Reviewing an antibody Fv against a Cro-like protein

This site on the Cro-like protein posed a problem of mixed chemistry. Aliphatic and aromatic side chains from helices, strands and loops lay among polar residues and exposed backbone, so a binder had to cover greasy surface while accommodating groups that would otherwise hydrogen-bond to water. All structures and outcomes here came from predictions of the interface, and no affinity was measured.

Target sequence: MTFNVNRLKAERIAANMTQEEVAERLGKKRTWYAKKESGITNVGVDDLAAIASVLNVTDVSIFFTKNVPETQHLYKKE

Starting Fv: VH: EVQLVQSGAEVKKPGESLKISCKGSGYIFTLYLIGWVRQMPGKGLEWMGMIFPVIDDTYYSEKFKVQVTISADKSISTAYLQWSSLKASDTAMYYCARDEDFFKIYYAYWGQGTLVTVSS VL: DIVMTQTPLSLSVTPGQPASISCRSSQSLLNSNGKNLLHWYLQKPGQSPQLLIYEASNRFSGVPDRFSGSGSGTDFTLKISRVEAEDVGVYYCMQTLQVPFTFGQGTKVEIK

Backbone model:
Amino acid sequence: MTFNVNRLKAERIAANMTQEEVAERLGKKRTWYAKKESGITNVGVDDLAAIASVLNVTDVSIFFTKNVPETQHLYKKE
Amino acid sequence: EVQLVQSGAEVKKPGESLKISCKGSGYIFTLYLIGWVRQMPGKGLEWMGMIFPVIDDTYYSEKFKVQVTISADKSISTAYLQWSSLKASDTAMYYCARDEDFFKIYYAYWGQGTLVTVSS
Amino acid sequence: DIVMTQTPLSLSVTPGQPASISCRSSQSLLNSNGKNLLHWYLQKPGQSPQLLIYEASNRFSGVPDRFSGSGSGTDFTLKISRVEAEDVGVYYCMQTLQVPFTFGQGTKVEIK
């Protein structure tokens, strides 16, 4: 499986929120969130759960694509 | 506290079906890979496959792909390993294990094991 | 499939002495992020496997500092600086670079 950072951005925009607004609700700096959304830093399970809650995304499966035959290097390839 | 609790030991005959379970608790079940590992009596560990429950994505060792089915029921936080027709050679200890985080696939948490004995 | 070869397969150690276990892979375990996807487990008698070392050199939480891992690419070593009675069991290396994930054959460690 791979994690889609572009879908993360799309869901934020659909929620009509800025990166700063998402970060503020999480008690984080805007730069922390911006790095997640750009793929510079990895989104862990706890990070995804918190961000999805802020964005009112109940079906987190939308952030993943099904398996590829090879290596599991998910955050930097997609 | 992360826990993986497996179903109890099984004594079966060749040709019978079997489904063993691994119930996860203390974490968001759907967001972690659950792997299955076989250990034949007196032998080493063999990776069988794994599942990512949130998208029902499965991976198999080619050796086991035709012999077992890996599945999960997200509503009860449970992964399964299933045989349609057991063989005596399926006699083994079976472990489930969970990864540490997204794509940090080193099994940090293990179930207690399920001993499956298949004999006539 | 990546073949993992452990040496020795059996090791008998006087308490308090060091022990060293080698694991060699049939191909490099270095991923695109510069991490070696090689992990070490201990299975004590009658117990489930437990994680000792992840990504070649990082001790997992609660693992004593007498355990250390090293190596890169295809050549990896687990060292126990002073073997204790509780360290008996079978040690496995495992790669998670690619499916299928594979274990070494195991190294049984016993106390003399």
């Amino acid at each position: 499986m791979t994690f889609n950072v572009n879908r993360l951005k799309a869901e934020r925009i659909a929620a009509n929120m800025t990166q700063e607004e998402v970060a503020e609700r999480l008690g984080k700096k805007r730069t922390w969130y911006a790095k997640k959304e750009s793929g510079i830093t990895n989104v862990g399970v706890d990070d995804l759960a918190a961000i999805a809650s802020v964005l009112n995304v109940t079906d987190v499966s939308i952030f993943f694509t099904k398996n590829v035959p090879e290596t599991q290097h998910l955050y930097k390839k997609e | 506290e992360v826990q993986l609790v497996q179903s109890g030991a099984e004594v079966k005959k060749p040709g019978e079906s079997l489904k063993i379970s691994c119930k996860g608790s203390g974490y968001i079940f759907t967001l972690y890979l659950i792997g299955w590992v076989r250990q034949m009596p007196g032998k080493g560990l063999e990776w069988m496959g794994m599942i990512f429950p949130v998208i029902d994505d499965t991976y198999y060792s080619e050796k086991f792909k035709v012999q077992v089915t890996i599945s999960a029921d997200k509503s009860i936080s449970t992964a399964y390993l299933q045989w349609s027709s057991l063989k005596a050679s399926d006699t083994a200890m079976y472990y489930c294990a969970r990864d540490e985080d997204f794509f940090k696939i080193y099994y940090a948490y293990w179930g207690q094991g399920t001993l499956v004995t298949v004999s006539s | 499939d990546i073949v993992m070869t452990q040496t020795p397969l059996s090791l008998s150690v006087t308490p308090g002495q060091p022990a060293s276990i080698s694991c060699r892979s049939s191909q490099s375990l270095l991923n695109s992020n510069g991490k070696n996807l090689l992990h070490w487990y201990l299975q004590k008698p009658g117990q489930s496997p437990q994680l000792l070392i992840y990504e070649a050199s990082n001790r997992f939480s609660g693992v004593p500092d007498r355990f250390s891992g090293s190596g890169s690419g295809t050549d990896f070593t687990l060292k126990i600086s002073r073997v204790e009675a509780e360290d008996v069991g079978v040690y496995y290396c495992m790669q998670t670079l690619q499916v299928p994930f594979t274990f070494g054959q195991g190294t049984k460690v016993e106390i003399k």

Numbering is sequential along each chain and follows no antibody scheme. In the starting model, heavy CDR1 met target Met1 and Val45, heavy CDR2 reached Met1, Ser61, Phe64, Lys66 and Asn67, and heavy CDR3 lay against Gly44, Val45, Leu48, Phe64 and Tyr75. A script chose each round's changes and applied them to the reference, the best design so far, which began as this Fv.

Round 1 combined heavy Phe102Pro and Phe103Tyr. Heavy Phe102 had rested against target Gly44, Val45, Leu48, Phe64 and Tyr75, and its neighbour against Tyr75. The pair was computed to be strongly unfavorable and was dropped. No reliable pose emerged, but proline would both remove a broad aromatic surface and constrain the loop, a likelier cause than the added hydroxyl next door.

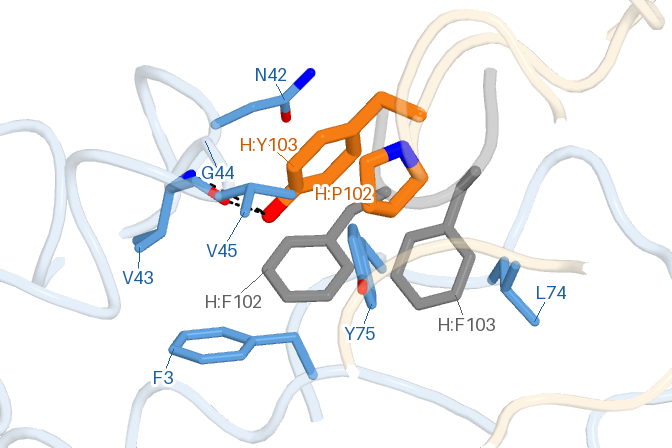
Heavy Phe102Pro and Phe103Tyr are shown near target Gly44, Val45 and Tyr75, with old side chains gray, new ones orange and target residues blue. These views use one predicted model apiece and draw its polar contacts as dashes; the description keeps to bonds found in a majority of the models.

Round 2 made heavy Tyr32Val and Ile55Gln. The tyrosine had touched target Val45, and the isoleucine target Ser61, Phe64 and Lys66. The computed result was very unfavorable, and the reference stood. The variant could not be placed with confidence. Shrinking one side chain and making the other polar may have weakened hydrophobic packing in both loops.

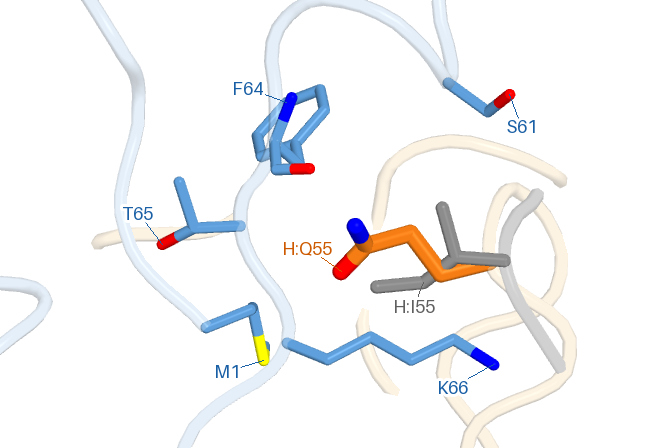
Heavy Ile55Gln is shown beside target Ser61, Phe64 and Lys66.

In round 3, heavy Phe52Met replaced a ring lying on target Met1 and Phe64, while heavy Asp101Ser replaced a residue that touched target Gly44 and hydrogen-bonded to the Val45 backbone. Together they were computed to be highly unfavorable and were discarded. Without a dependable pose, either the loss of a rigid ring or serine's shorter reach remained a plausible cause.

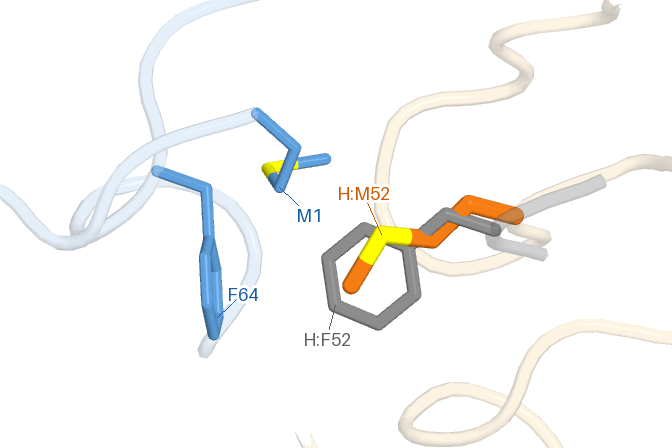
Heavy Phe52Met appears with target Met1 and Phe64.

Round 4 paired heavy Val54Gln with light Asn33Gln. The valine had sat against target Ser61 and Phe64, whereas the asparagine had no lasting contact. This variant was computed to be far less favorable than the reference and was set aside. Its binding geometry was uncertain, though a long polar amide was probably a poor substitute for valine beside an aromatic ring.

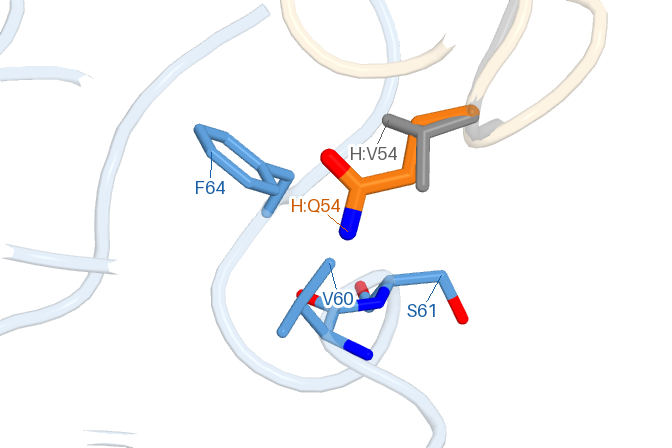
Heavy Val54Gln is overlaid on the reference pose near target Val60, Ser61 and Phe64.

Round 5 introduced heavy Leu31Asp and Phe103Arg, where the old residues had contacted target Val45 and Tyr75, respectively. Computed to be strongly unfavorable, neither change was kept. No trustworthy complex was obtained. Both changes put charge where nonpolar side chains had packed, so the cost of stripping water from those charges may have contributed.

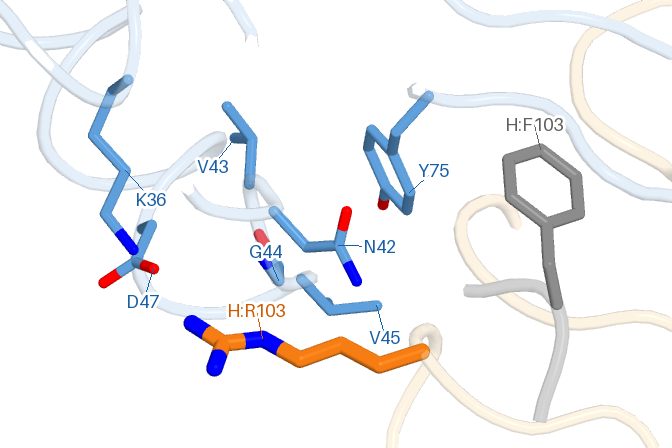
Heavy Phe103Arg is superimposed on the reference pose among target Asn42, Val43, Gly44 and Tyr75.

Round 6 tried heavy Thr58Gln and Phe102Tyr. The threonine's backbone had hydrogen-bonded to target Asn67, and the phenylalanine had covered the patch around target Val45 and Phe64. The effect was computed to be about neutral, so the reference stayed. Heavy Tyr102 packed against target Met1, Phe3, Gly44, Val45 and Phe64 and hydrogen-bonded to the Val43 backbone, while heavy Leu31 reached target Val60 and Phe64. However, heavy Gln58 made no stable contact, and heavy Asp57 lost its packing on target Asn67. Gains and losses may have cancelled.

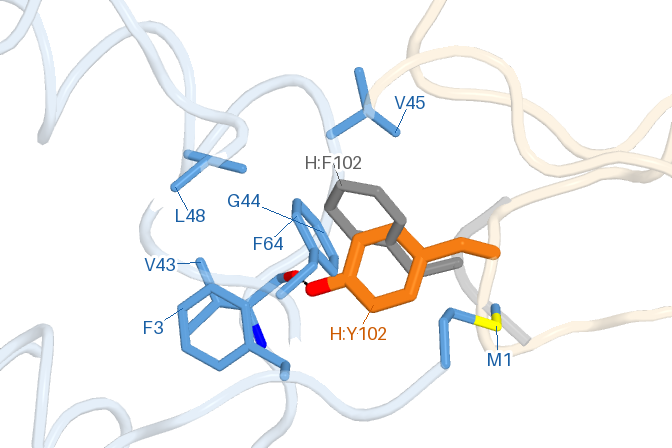
Heavy Phe102Tyr is drawn with target Met1, Phe3, Val43, Val45 and Phe64.

Round 7 changed the same partner of target Asn67 with heavy Thr58Ile and added light Asn31Asp at a position without persistent contact. The pair was computed to make little difference and was not adopted. Neither new residue engaged the target steadily, and heavy Asp57 again stopped packing on target Asn67. The backbone hydrogen bond from heavy position 58 therefore seemed dispensable.

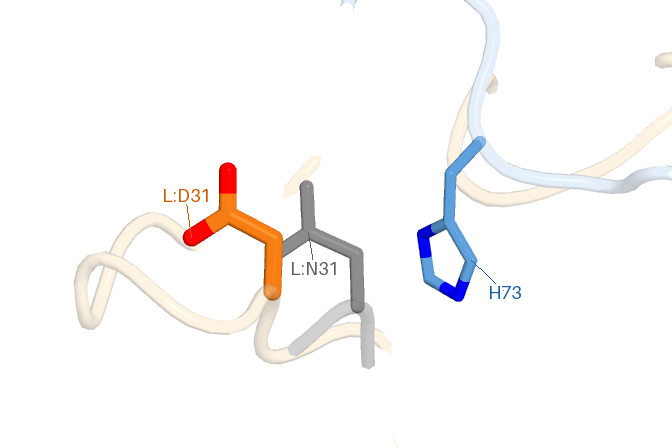
Light Asn31Asp is shown with target His73.

In round 8, heavy Leu31Ile and Tyr32Arg altered residues that both leaned on target Val45. The combination was computed to be unfavorable and was dropped. Both replacements still touched that valine, as heavy Asp101 now did, and heavy Arg32 formed a salt bridge with target Asp46. Elsewhere, target Asn67 lost its packing with heavy Asp57 and Tyr59 and its backbone hydrogen bond to that aspartate. The new ion pair apparently did not repay the loosening of heavy CDR2.

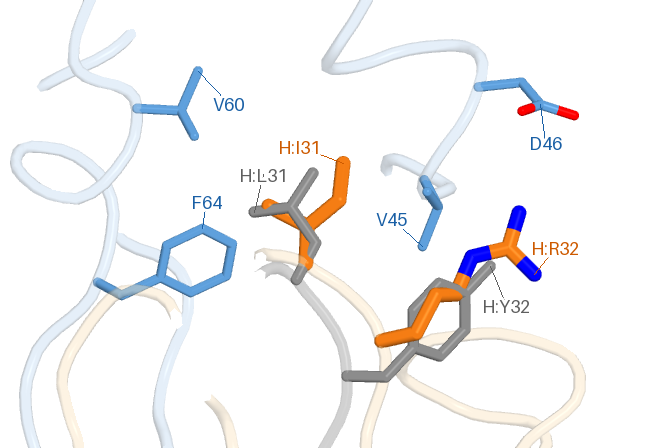
Heavy Leu31Ile and Tyr32Arg appear beside target Val45, Asp46, Val60 and Phe64.

Round 9 made heavy Phe102Trp and Phe103Val, exchanging the ring on the target's Val45 and Phe64 patch and its neighbour on target Tyr75. The computed outcome was unfavorable, leaving the reference in place. Heavy Trp102 contacted target Met1, Val45 and Phe64 and hydrogen-bonded to the Val43 backbone, but gave up Gly44, Leu48 and Tyr75. Heavy Val103 touched target Asn42 and Tyr75, bonding to the latter through its own backbone. The larger indole may have fitted less closely, although the valine could also have been responsible.

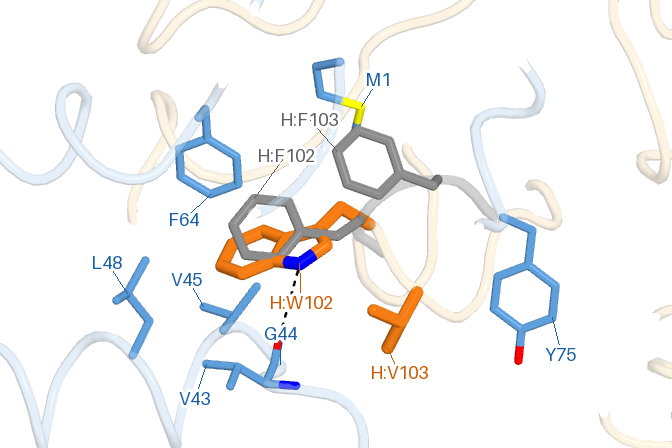
Heavy Phe102Trp and Phe103Val are drawn among target Met1, Val43, Val45, Phe64 and Tyr75.

Round 10 brought heavy Tyr32Ser and Phe103Lys to positions that had touched target Val45 and Tyr75, respectively. They were computed to be very unfavorable and went no further. No reliable pose was available, but trading both rings for a small alcohol and a flexible cation probably sacrificed useful packing.

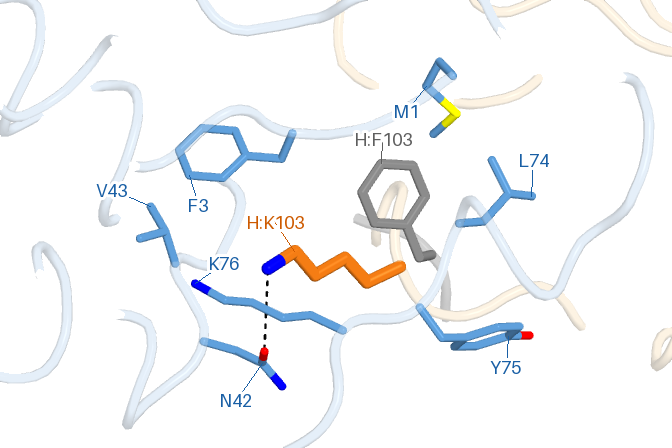
Heavy Phe103Lys is shown near target Asn42, Val43, Tyr75 and Lys76.

Round 11 coupled heavy Phe102Pro with light Leu97Tyr. The phenylalanine had spanned target Val45, Leu48 and Phe64, while the leucine only grazed target Thr71 and Gln72. The variant was computed to be strongly unfavorable and was rejected. Its placement was unresolved, as in round 1. The shared proline was the natural suspect, though it was never tested alone.

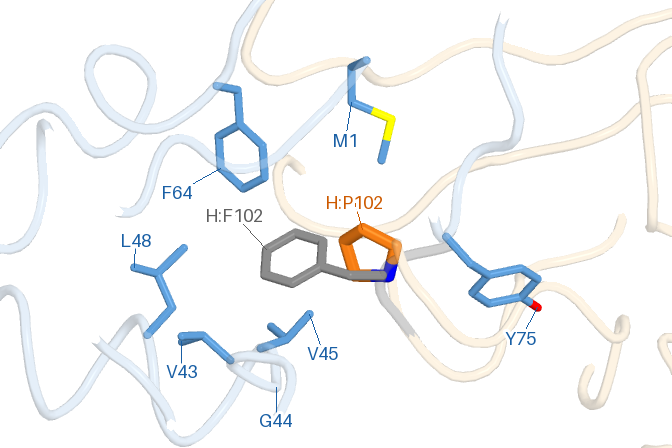
Heavy Phe102Pro appears with target Gly44, Val45, Leu48, Phe64 and Tyr75.

In round 12, heavy Phe103Gln removed a ring from target Tyr75, and light Asn33Asp altered a residue with no regular target partner. The computed effect was roughly neutral, and the reference was retained. Heavy Gln103 met target Asn42 and hydrogen-bonded to the Val43 backbone. Heavy Leu31 gained target Phe64, heavy Phe102 gained target Phe3, and the heavy Ile55 backbone bonded to target Lys66. These contacts may have compensated for the missing ring, suggesting that heavy position 103 did not have to be aromatic.

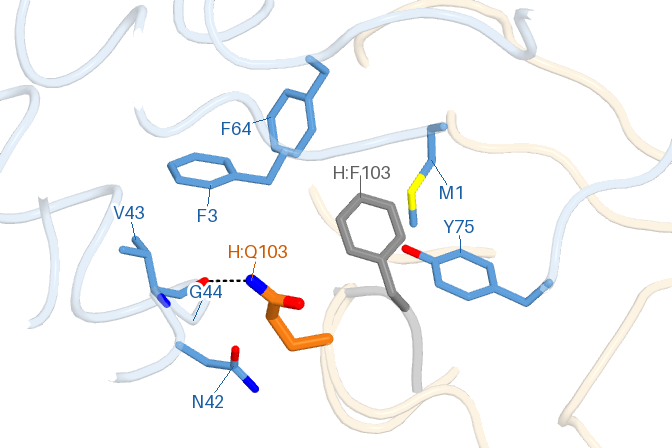
Heavy Phe103Gln is drawn beside target Asn42, Val43 and Tyr75.

Round 13 combined heavy Phe102Trp, at the target's Val45 and Phe64 patch, with heavy Ile105Tyr, where the isoleucine had made no sustained contact. This pair was computed to be highly unfavorable and was discarded. The model gave no dependable arrangement. Enlarging both residues may have crowded the loop, consistent with the doubt about tryptophan in round 9.

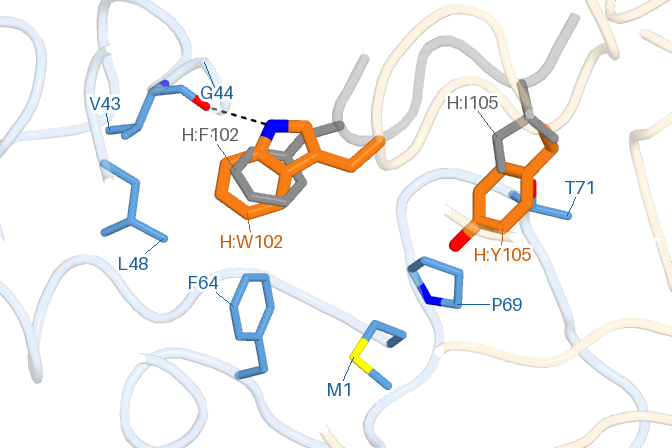
Heavy Phe102Trp and Ile105Tyr are shown with target Met1, Leu48, Phe64, Pro69 and Thr71.

Round 14 made heavy Asp57Lys and Tyr59Phe. The aspartate had lain against target Lys66 and Asn67 and hydrogen-bonded to the Asn67 backbone; the tyrosine had touched target Asn67 and bonded to the Met1 backbone. The changes were computed to be strongly unfavorable and were not kept. No pose could be trusted. Placing a positive charge beside target Lys66 and deleting the tyrosine hydroxyl were both plausible costs.

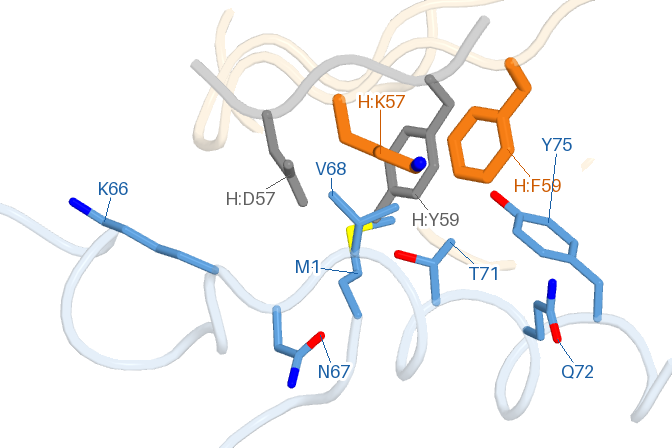
Heavy Asp57Lys and Tyr59Phe appear near target Met1, Lys66 and Asn67.

Round 15 joined heavy Val54His, at the contact with target Ser61 and Phe64, to light Asn33Asp, at a position with no steady partner. The computed result was very unfavorable, so the reference held. The complex could not be modelled reliably. Because the light change had been tolerated in round 12, the histidine seemed the likelier cause, being larger and more polar than valine, like the glutamine of round 4.

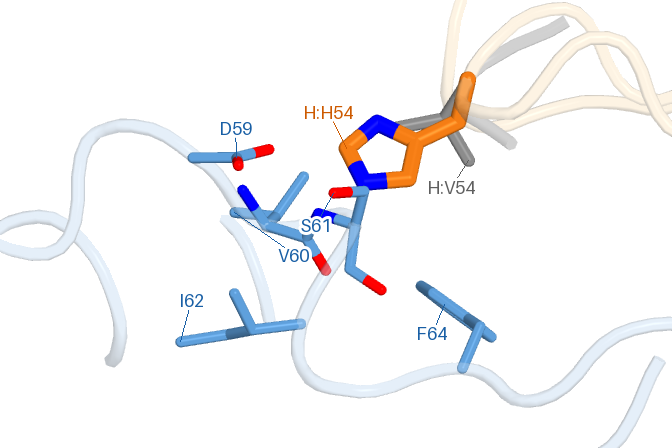
Heavy Val54His is overlaid on the reference pose beside target Val60, Ser61 and Phe64.

Round 16 paired heavy Leu33Phe with light Asn33Asp. The leucine had rested on target Met1, and the asparagine had no lasting contact. The pair was computed to be favorable and became the reference. Heavy Phe33 stayed on target Met1, and light Asp33 brushed target Asn42. Heavy Leu31 gained target Val60 and Phe64, and heavy Ile55 gained target Met1, although heavy Phe102 lost target Leu48. Aromatic rings pack well against methionine, which may explain the gain. The light change had brought no improvement in earlier pairings, but a contribution here could not be excluded.

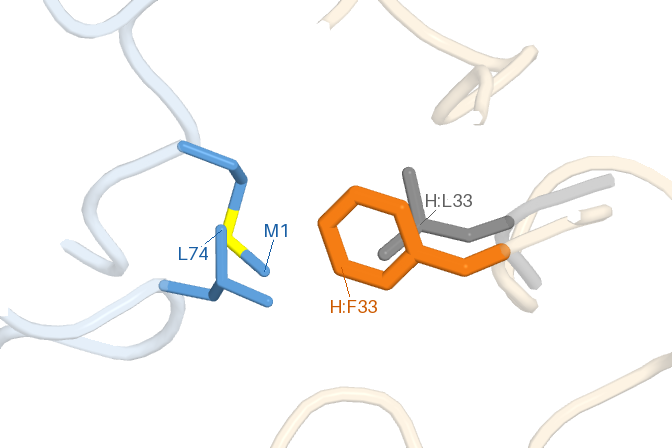
Heavy Leu33Phe is shown with target Met1 and Leu74.

Round 17 added heavy Thr30Ile and light Phe101Tyr. In the new reference, the threonine had no consistent contact and the phenylalanine lay against target Leu74. Computed to be favorable, both changes were carried forward. Heavy Ile30 skimmed target Val60, and light Tyr101 remained on target Leu74. Heavy Phe102 regained target Leu48 but lost the contacts it had made in the reference with Met1, Phe3 and Val43. A little extra hydrophobic cover may have helped, but the contacts offered no clear explanation.

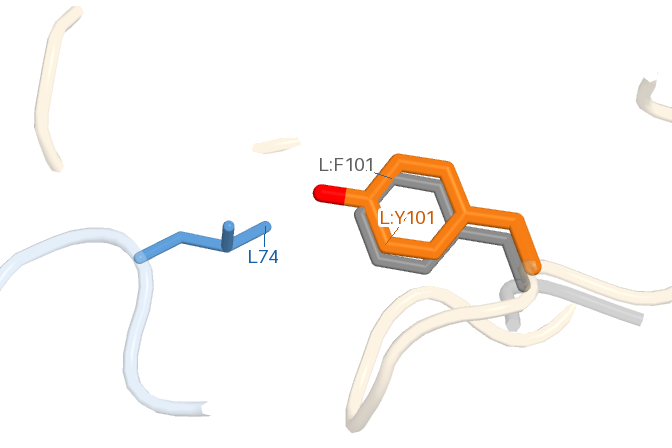
Light Phe101Tyr is drawn beside target Leu74.

Round 18 made heavy Asp99Ser, at a position without stable target contact, and light Tyr101Phe, restoring the original ring against target Leu74. The variant was computed to be favorable and replaced the reference. Heavy Ser99 likewise had no steady partner, and light Phe101 kept target Leu74. New packing appeared between heavy Ile55 and target Thr65, heavy Asp101 and target Val45, and heavy Phe102 and target Met1. Removing a charge at the base of heavy CDR3 may have let the loops settle, but its effect was not separated from that of the reversion.

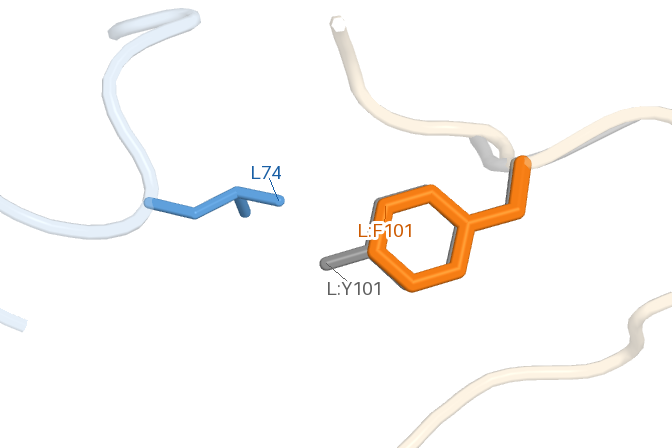
Light Tyr101Phe is drawn beside target Leu74.

The round 18 design was the best overall. It carried heavy Thr30Ile, Leu33Phe and Asp99Ser with light Asn33Asp, had a confidently predicted interface, and was computed to be far more favorable than the start.

Final Fv: VH: EVQLVQSGAEVKKPGESLKISCKGSGYIFILYFIGWVRQMPGKGLEWMGMIFPVIDDTYYSEKFKVQVTISADKSISTAYLQWSSLKASDTAMYYCARSEDFFKIYYAYWGQGTLVTVSS VL: DIVMTQTPLSLSVTPGQPASISCRSSQSLLNSDGKNLLHWYLQKPGQSPQLLIYEASNRFSGVPDRFSGSGSGTDFTLKISRVEAEDVGVYYCMQTLQVPFTFGQGTKVEIK

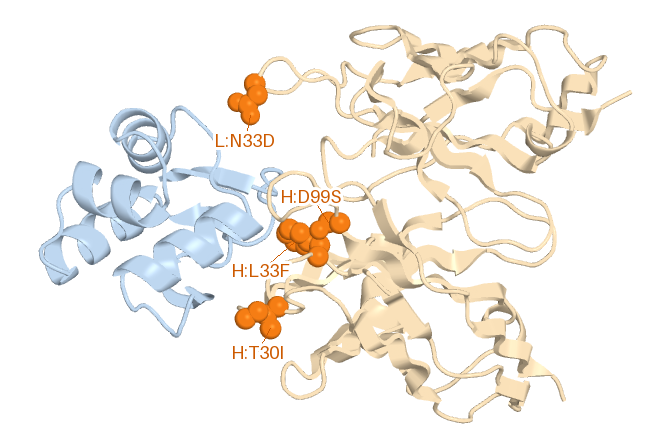
The whole final complex is shown with the target pale blue, the binder pale orange and the side chains that differ from the start as orange spheres.

The predictions favored a mainly heavy-chain hydrophobic surface over target Met1, Val45 and Phe64. That meant aromatic rings at heavy 33 and 52, aliphatic side chains at heavy 31, 54 and 55, tyrosine at heavy 32, and phenylalanine at heavy 102, where tyrosine also appeared acceptable. Polar groups addressed the target backbone, with heavy Asp57 and Tyr59 bonding to target Met1 in the final model and heavy Asp101 to target Val45. Heavy Met50 and Ile105 joined light Val99 and Phe101 around target Leu74. Heavy 58 tolerated substitution and heavy 103 accepted glutamine in place of phenylalanine, while isoleucine at heavy 30, serine at heavy 99 and aspartate at light 33 accompanied gains with little direct contact.

Since every change was tried in a pair, the cautions remained inferences. The predictions favored avoiding proline or tryptophan at heavy 102, larger polar residues at heavy 54, positive charge at heavy 57 or 103, and loss of the rings at heavy 32 and 52. On the whole, they favored preserving close nonpolar packing and the hydrogen bonds to the target backbone over trading them for new polar contacts.